Nanobody design against ribosome maturation factor RimM

The target is ribosome maturation factor RimM from Flavobacteriales.

Target sequence: MEGYFQLGYIKKKHGFKGAVVLFLDTDNPSYYESINVLFVNDSDTTVLPYFISSNKKLKSNEWILNFEDVSSEEQSSRLIGKAVFLPENMLPSLNPEQFYYHEIIGYKAIDSASSGDMIVLDVIDRPLQPLIRVKNIETEKTSLIPLVDHFIKNIDKKSRMIELCAHPDLYTI

Starting nanobody, numbered sequentially along its chain: DVQLQASGGGSVQAGGSLRLSCVASQNLSSFLVVGWYRQVPGSQRERVALIAHKDLHYAGSVEGRFTISRDNAKNSIYLQMNNLKPEDSAVYYCRALGFSNYWGQGTQVTVSS

Backbone model:
């Protein structure tokens, strides 16, 4: 889904008046607790907005939701198993480093402590210390670099580049 | 709090046009969905037109006649209503949603035959 990230999916019905259980596939479900709209998969390439009328935590990663205009078991049954998305720009409301998580995947990474240019493969979202996985373009070796302020010199969105100054030992295996 | 101020309603003959405006008191670009609803007395508010992220959605009864747009620099949402029909008569409300959910107070549109 272009321009969206998947938050989770509709796991099952809850009751007979249109409520559903949302499974949240995120390490930080409480961040999204106040959202009033979700985008539910309509086809392979399209989503539709559904407006939340009530939200009750069932478990840390499961919510009981009601949507406006979904008030019967027949209506809620059509949602079961569907993927749930939010626009990528919702991520910029996190702290500065979290604001760029999904955006920096695929960026060029450079560090004077590394023997060559790297590419960001993935971001490991951990509550206390997020990590990025980088691959050296020539050697194809991968390294895990903590996303902490003193390891990051610069992030340039226009050139799609992150400049690091990490500890050299992080690049040796 | 964000305040939404809707305007541009009025009386018009069938076949006429009106343009509704909704001005937000704060940054409109922070909302995921903006749009227009309408309500006739005794009925629920119905969706008329939405801008949901990058996609436009219209009620079938207004598709081809109404155009929703927004101007983030002016914090404004617009509804251009062409070829108006008596059944378009209603109070029109603007709405903005994301982490918050705000409604405007509405503007009356009356279409006479």
């Amino acid at each position: 889904m272009e321009g969206y990230f998947q938050l989770g999916y509709i796991k099952k019905k809850h009751g007979f008046k249109g409520a559903v259980v949302l499974f949240l596939d995120t390490d930080n479900p409480s961040y999204y607790e106040s959202i009033n709209v979700l985008f539910v998969n309509d086809s392979d390439t399209t989503v539709l907005p559904y407006f939340i009328s009530s939200n009750k935590k069932l478990k840390s990663n499961e919510w009981i939701l009601n949507f406006e205009d979904v008030s019967s078991e027949e209506q809620s049954s059509r949602l079961i198993g569907k993927a749930v998305f939010l626009p990528e720009n919702m991520l910029p409301s996190l702290n500065p480093e979290q604001f760029y998580y999904h955006e920096i995947i695929g960026y060029k990474a450079i560090d004077s402590a590394s023997s060559g240019d790297m590419i960001v493969l993935d971001v490991i979202d951990r509550p206390l210390q997020p990590l990025i996985r980088v691959k050296n373009i020539e050697t194809e070796k991968t390294s895990l670099i903590p996303l902490v302020d003193h390891f990051i010199k610069n992030i340039d969105k226009k050139s799609r580049m992150i400049e690091l100054c990490a500890h050299p030992d992080l690049y040796t295996i | 709090d964000v305040q939404l101020q809707a305007s541009g309603g009025g009386s018009v003959q069938a076949g006429g046009s009106l343009r509704l405006s909704c001005v937000a008191s704060q940054n409109l670009s922070s909302f995921l969905v903006v749009g227009w609803y309408r309500q006739v007395p005794g009925s629920q508010r119905e969706r008329v037109a939405l801008i949901a992220h990058k996609d436009l959605h219209y009620a079938g009864s207004v598709e081809g006649r109404f155009t929703i747009s927004r101007d983030n620099a002016k914090n404004s949402i617009y509804l251009q209503m062409n070829n108006l029909k008596p059944e378009d008569s209603a109070v029109y409300y603007c709405r903005a949603l994301g982490f918050s959910n705000y409604w405007g107070q509405g503007t009356q549109v009356t279409v006479s035959s």

The structures and binding effects described here are model predictions, so experiments might show something different.

1. The change F99->R in the binder's CDR3 makes predicted binding much weaker than for the starting design, which serves as the reference. F99 lies against target Y31, S34, I35 and M90 and makes a backbone hydrogen bond to target N36. Arginine replaces that aromatic ring with a flexible, charged chain, and the model can no longer place the nanobody reliably. In this loop as it stands, the loss of ring packing seems to go uncompensated.

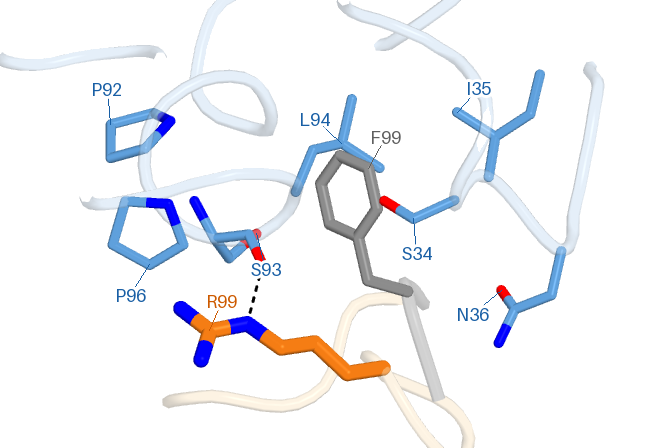
Binder F99->R, with the old side chain in gray, the new one in orange, and target residues including S34, I35 and N36 in blue. Each close-up shows one of several predicted models, with close polar atoms joined by dashes; some don't hold up in repeat predictions, and the text doesn't count them.

2. With A52->M in CDR2 and G98->W in CDR3, the mutant is far less likely to bind, by the model. Binder A52 sits against target F39 and P49, while binder G98 hydrogen bonds to target N36, backbone to backbone. No dependable complex emerges for the mutant. Both changes add bulk where a small residue meets the target, so crowding is plausible at either site.

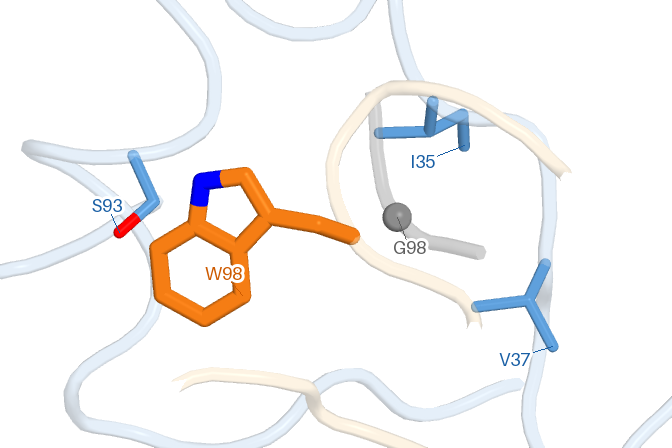
Binder G98->W with target I35, V37 and S93.

3. Predicted affinity is much lower with L32->K in CDR1. The binder's leucine rests in a nonpolar patch formed by target I35, V37, F39, P87 and M90, and with lysine the binding arrangement becomes uncertain. The likely cost is burying a charged amine among side chains that cannot replace the water around it.

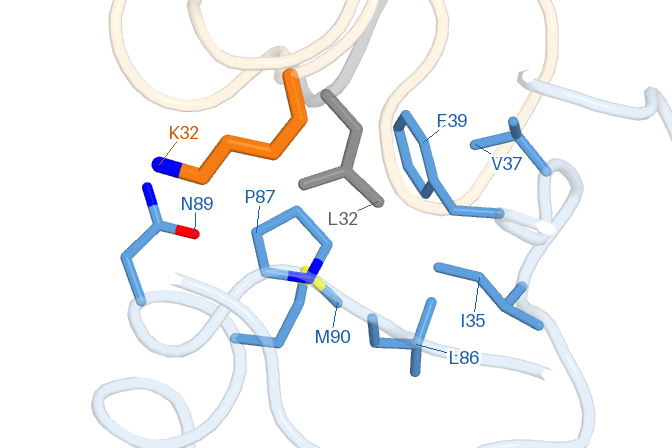
Binder L32->K, overlaid on the reference pose, with target I35, V37, F39, P87 and M90.

4. The CDR3 mutant combining G98->S and F99->L is expected to be a far weaker binder. In the reference, both positions make backbone hydrogen bonds to target N36, and the binder's phenylalanine covers target Y31, S34, I35 and M90. The mutant has no trustworthy placement. Serine may restrict a backbone shape that glycine allows, or leucine may fit the surface less well, but the effects cannot be separated.

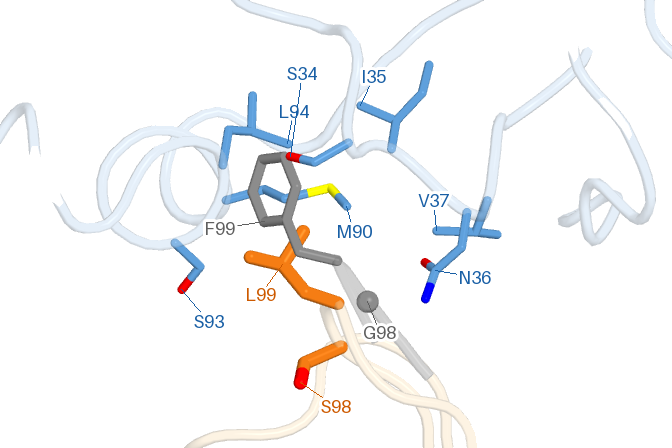
Binder G98->S and F99->L with target S34, I35, N36, V37 and M90.

5. Pairing V33->T in CDR1 with N101->E in CDR3 lowers predicted affinity sharply. Binder V33 touches target V37 and F51, and binder N101 leans against target N36; where their replacements would sit is unresolved. Threonine keeps valine's branched shape but brings a hydroxyl to a nonpolar contact, while glutamate adds length and charge. Either could account for the loss.

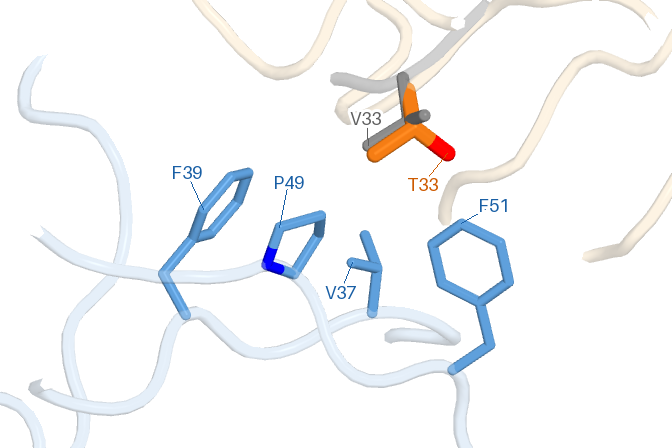
Binder V33->T, overlaid on the reference pose, with target V37, F39, P49 and F51.

6. When L32->F in CDR1 accompanies H53->G in CDR2, predicted binding is far weaker. Binder L32 and H53 both meet target F39 and P87, and the histidine also reaches target Y4. The model finds no convincing fit for the mutant. Phenylalanine may be too bulky for the leucine's place, while glycine removes a contacting ring and may loosen CDR2, so neither change can be singled out.

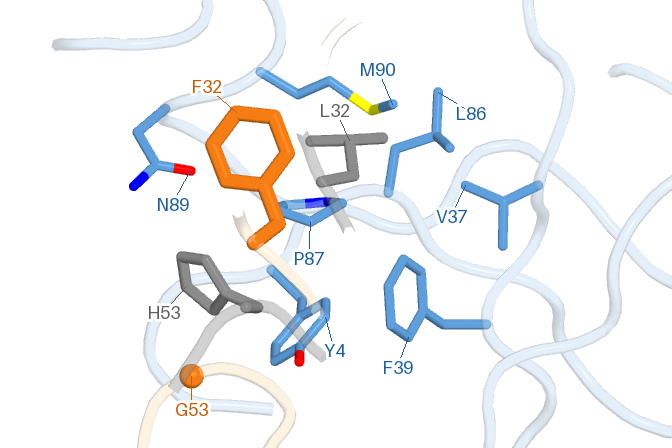
Binder L32->F and H53->G with target Y4, V37, F39, P87 and M90.

7. With F99->R and S100->G together in CDR3, predicted affinity is higher, and this mutant becomes the reference. Binder R99 gives up the phenylalanine's contacts with target Y31, N36 and M90, but stays against I35 and hydrogen bonds to S34. Binder G100 keeps the serine's backbone hydrogen bond to target N36, and binder L97 gains contact with target V37. Only S100->G separates this design from mutant 1, so the glycine is what makes arginine workable here, perhaps by giving the backbone freedom to position it. Whether glycine would help without arginine is untested.

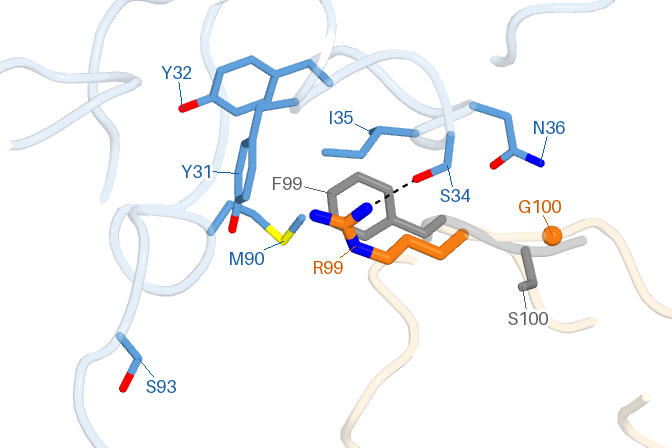
Binder F99->R and S100->G with target Y31, S34, I35, N36 and M90.

8. By the model, H53->P in CDR2 leaves the nanobody much less likely to bind than the new reference. Binder H53 nestles against target Y4, F39 and P87, whereas the proline mutant cannot be positioned with confidence. Proline removes the flat imidazole ring and constrains the backbone, so both lost packing and an altered loop shape are possible causes.

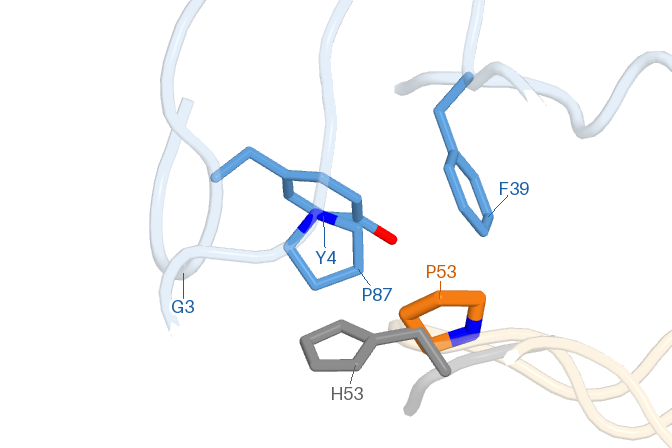
Binder H53->P, overlaid on the reference pose, with target G3, Y4, F39 and P87.

9. The change R95->H in CDR3 gives much weaker predicted binding. Binder R95 forms a salt bridge with target E68, and with histidine there the model settles on no clear complex. Histidine is shorter and mostly uncharged at neutral pH, so it probably cannot maintain that pairing.

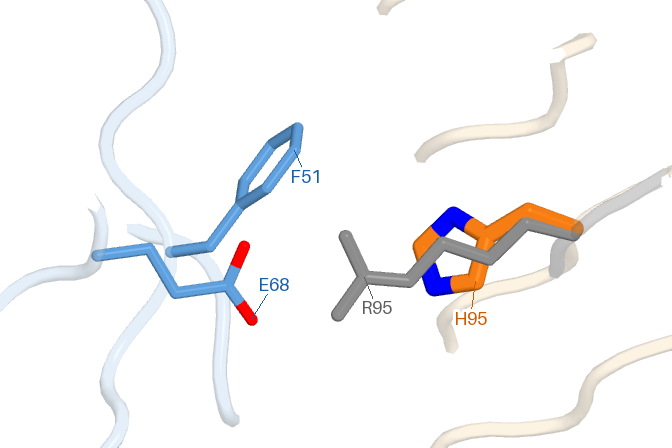
Binder R95->H, overlaid on the reference pose, with target F51 and E68.

10. With R99->K in CDR3, the nanobody is expected to be a much weaker binder. Its arginine hydrogen bonds to target S34 and lies along target I35, while the lysine mutant's contacts are too uncertain to read. Since lysine is also positive, charge alone appears insufficient. The reach and hydrogen-bonding geometry of arginine's flat guanidinium group may be what suits this loop.

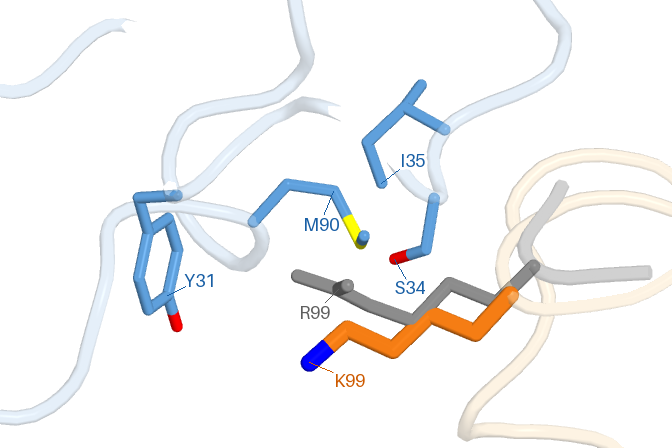
Binder R99->K with target Y31, S34, I35 and M90.

11. Predicted binding is stronger with S30->I in CDR1, and the change joins R99 and G100 in the reference. Neither serine nor isoleucine at binder position 30 keeps a consistent contact with the target, so the contacts do not explain the gain. An indirect effect on the shape of CDR1, which also carries L32 and V33, is one possibility.

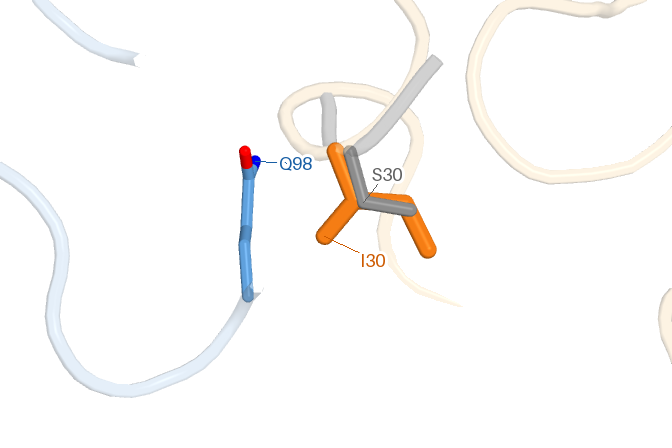
Binder S30->I with target Q98.

12. Making R99->F and S100 again through G100->S restores the starting CDR3 while keeping I30, and predicted affinity is lower than the reference's. Binder F99 trades the hydrogen bond to target S34 for packing against target S34, I35, M90 and H102 and a backbone hydrogen bond to N36. Binder L32 also regains target I35. However, binder S100 only grazes target N36, where glycine made a backbone hydrogen bond. The added packing apparently does not make up for the arrangement R99 and G100 provide, and that pair stays.

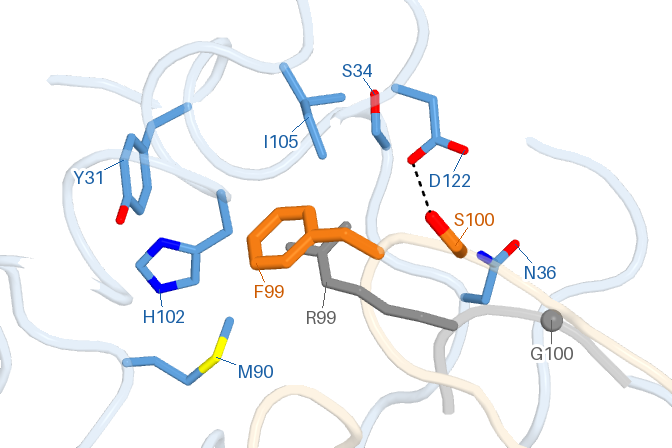
Binder R99->F and G100->S with target S34, N36, M90 and H102.

13. The CDR2 mutant A52->D is far less likely to bind, according to the model. The binder's alanine fits its methyl group against target F39 and P49, and aspartate leaves the complex poorly defined. Those nonpolar rings offer a carboxylate no good partner. Together with mutant 2, this suggests a site suited to a small, uncharged side chain.

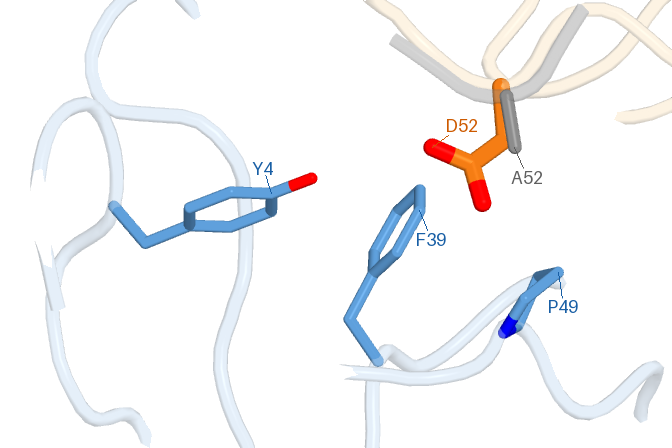
Binder A52->D, overlaid on the reference pose, with target Y4, F39 and P49.

14. Combining I30->Y in CDR1 with K54->R in CDR2 makes predicted binding much weaker. Binder I30 has no persistent partner on the target, and binder K54 only brushes target G3, yet the mutant has no reliable docked arrangement. These sparse contacts explain neither the loss nor which change causes it.

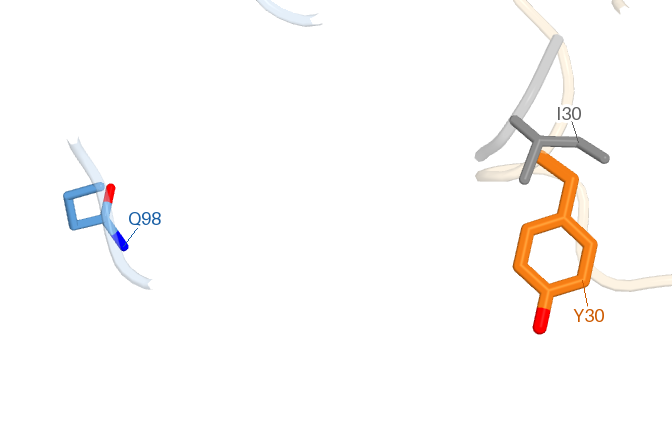
Binder I30->Y with target Q98.

15. For I30->N in CDR1 with H53->N in CDR2, predicted affinity is far lower. Binder I30 has no stable contact to lose, but binder H53 sits against target Y4, F39 and P87. The mutant's position on the target is uncertain. Asparagine can mimic some of histidine's hydrogen bonding but lacks its ring, which could matter among aromatic and proline neighbours. Losing the isoleucine that helped in mutant 11 may also contribute.

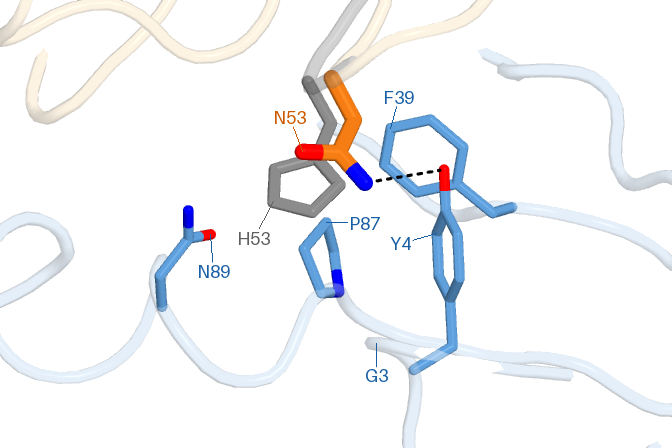
Binder H53->N with target Y4, F39 and P87.

16. The change D55->P in CDR2 is expected to produce a far weaker binder. D55 makes only glancing contact with target Y4, and the proline mutant yields no credible bound structure. So slight a contact hardly accounts for the result. Proline may instead distort the loop that presents binder A52 and H53.

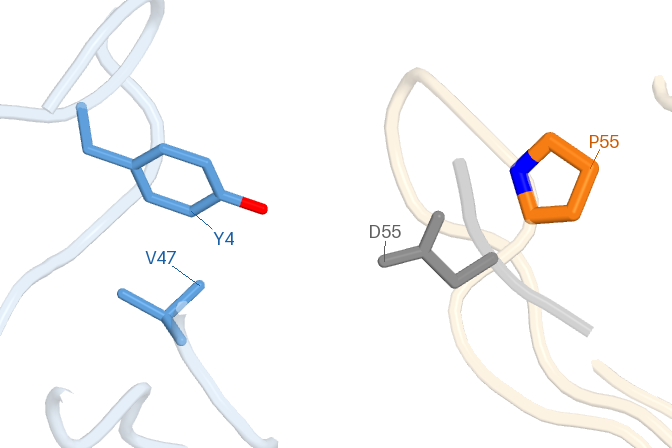
Binder D55->P with target Y4 and V47.

17. Predicted binding is much weaker with G98->L in CDR3. Here the model still places the nanobody: L98 keeps the backbone-to-backbone hydrogen bond with target N36 and reaches target M90, but the glycine's additional backbone bond to N36 disappears. Binder G100 also loses its bond to N36, while binder R99 gains one. Binder L32 exchanges target M90 for F39, and binder R95 picks up target F51. The leucine seems to displace L32 from M90 and rearrange the loop's hydrogen bonds, at a cost the new contacts do not repay.

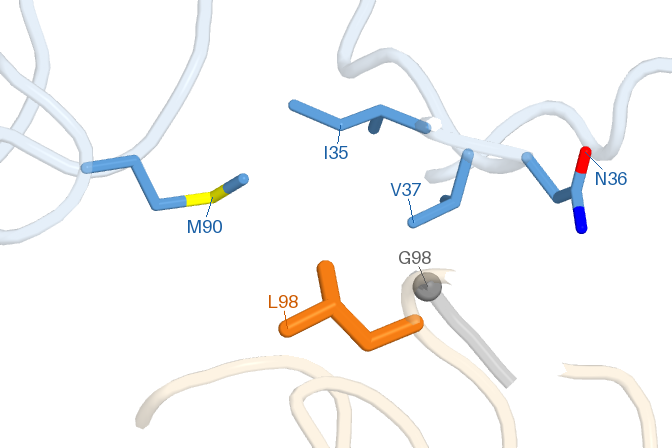
Binder G98->L with target I35, N36, V37 and M90.

18. With R95->M in CDR3, the model rates the nanobody as much less likely to bind. Methionine offers a long, flexible chain but cannot form the arginine's salt bridge with target E68, and no well-defined complex remains. As with histidine in mutant 9, the simplest inference is that this binder position needs a positive charge that reaches the glutamate.

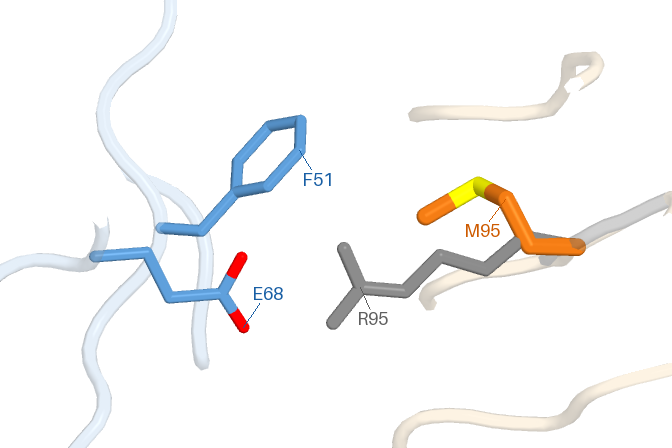
Binder R95->M, overlaid on the reference pose, with target F51 and E68.

The best design overall is mutant 11, which carries S30->I, F99->R and S100->G. Its predicted binding is much stronger than the starting design's, although confidence in the modelled interface is only moderate.

Final sequence: DVQLQASGGGSVQAGGSLRLSCVASQNLSIFLVVGWYRQVPGSQRERVALIAHKDLHYAGSVEGRFTISRDNAKNSIYLQMNNLKPEDSAVYYCRALGRGNYWGQGTQVTVSS

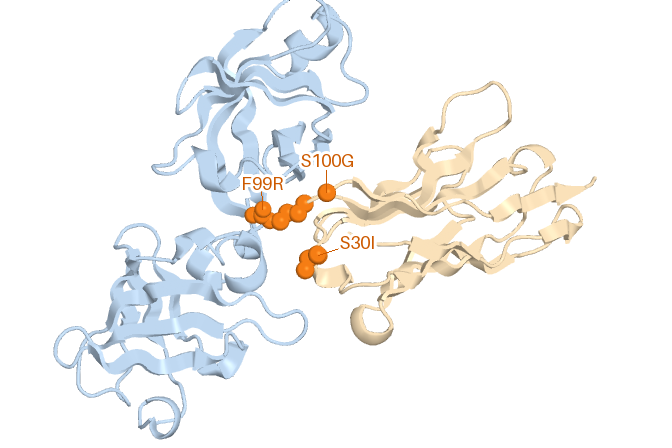
The whole final complex, with the target in pale blue, the binder in pale orange, and the side chains that differ from the start as orange spheres.

The predictions favor a binder that covers RimM's nonpolar surface at V37, F39, P49, F51, P87 and M90 with modestly sized hydrophobic side chains. Binder L32, V33, A52 and L97 fill this role, with the H53 ring against target Y4, F39 and P87 and binder H57 against target P49. Single changes support keeping leucine at 32, alanine at 52 and histidine at 53. V33 is changed only as part of a pair, and the case for H57 and L97 rests on contacts alone.

Around that surface, the predictions favor specific polar partners. Binder R95 supplies a long, positive side chain for target E68, and the untested framework residue R47 pairs with target D69. Along target S34, I35 and N36, the preferred CDR3 has glycine at 98, arginine at 99 and glycine at 100, with the glycines bonding to N36 through their backbones and the arginine bonding to S34. R99 and G100 are best carried together. Isoleucine is favored at binder position 30, though no steady contact explains why.

The changes to avoid in the binder, by these predictions, are charge at 32 or 52, bulk at 98, loss of the positive charge at 95, lysine at 99, and proline at 53 or 55. Extra hydrophobic contact from CDR3 is not favored where it comes with disturbed hydrogen bonding to target S34 or N36.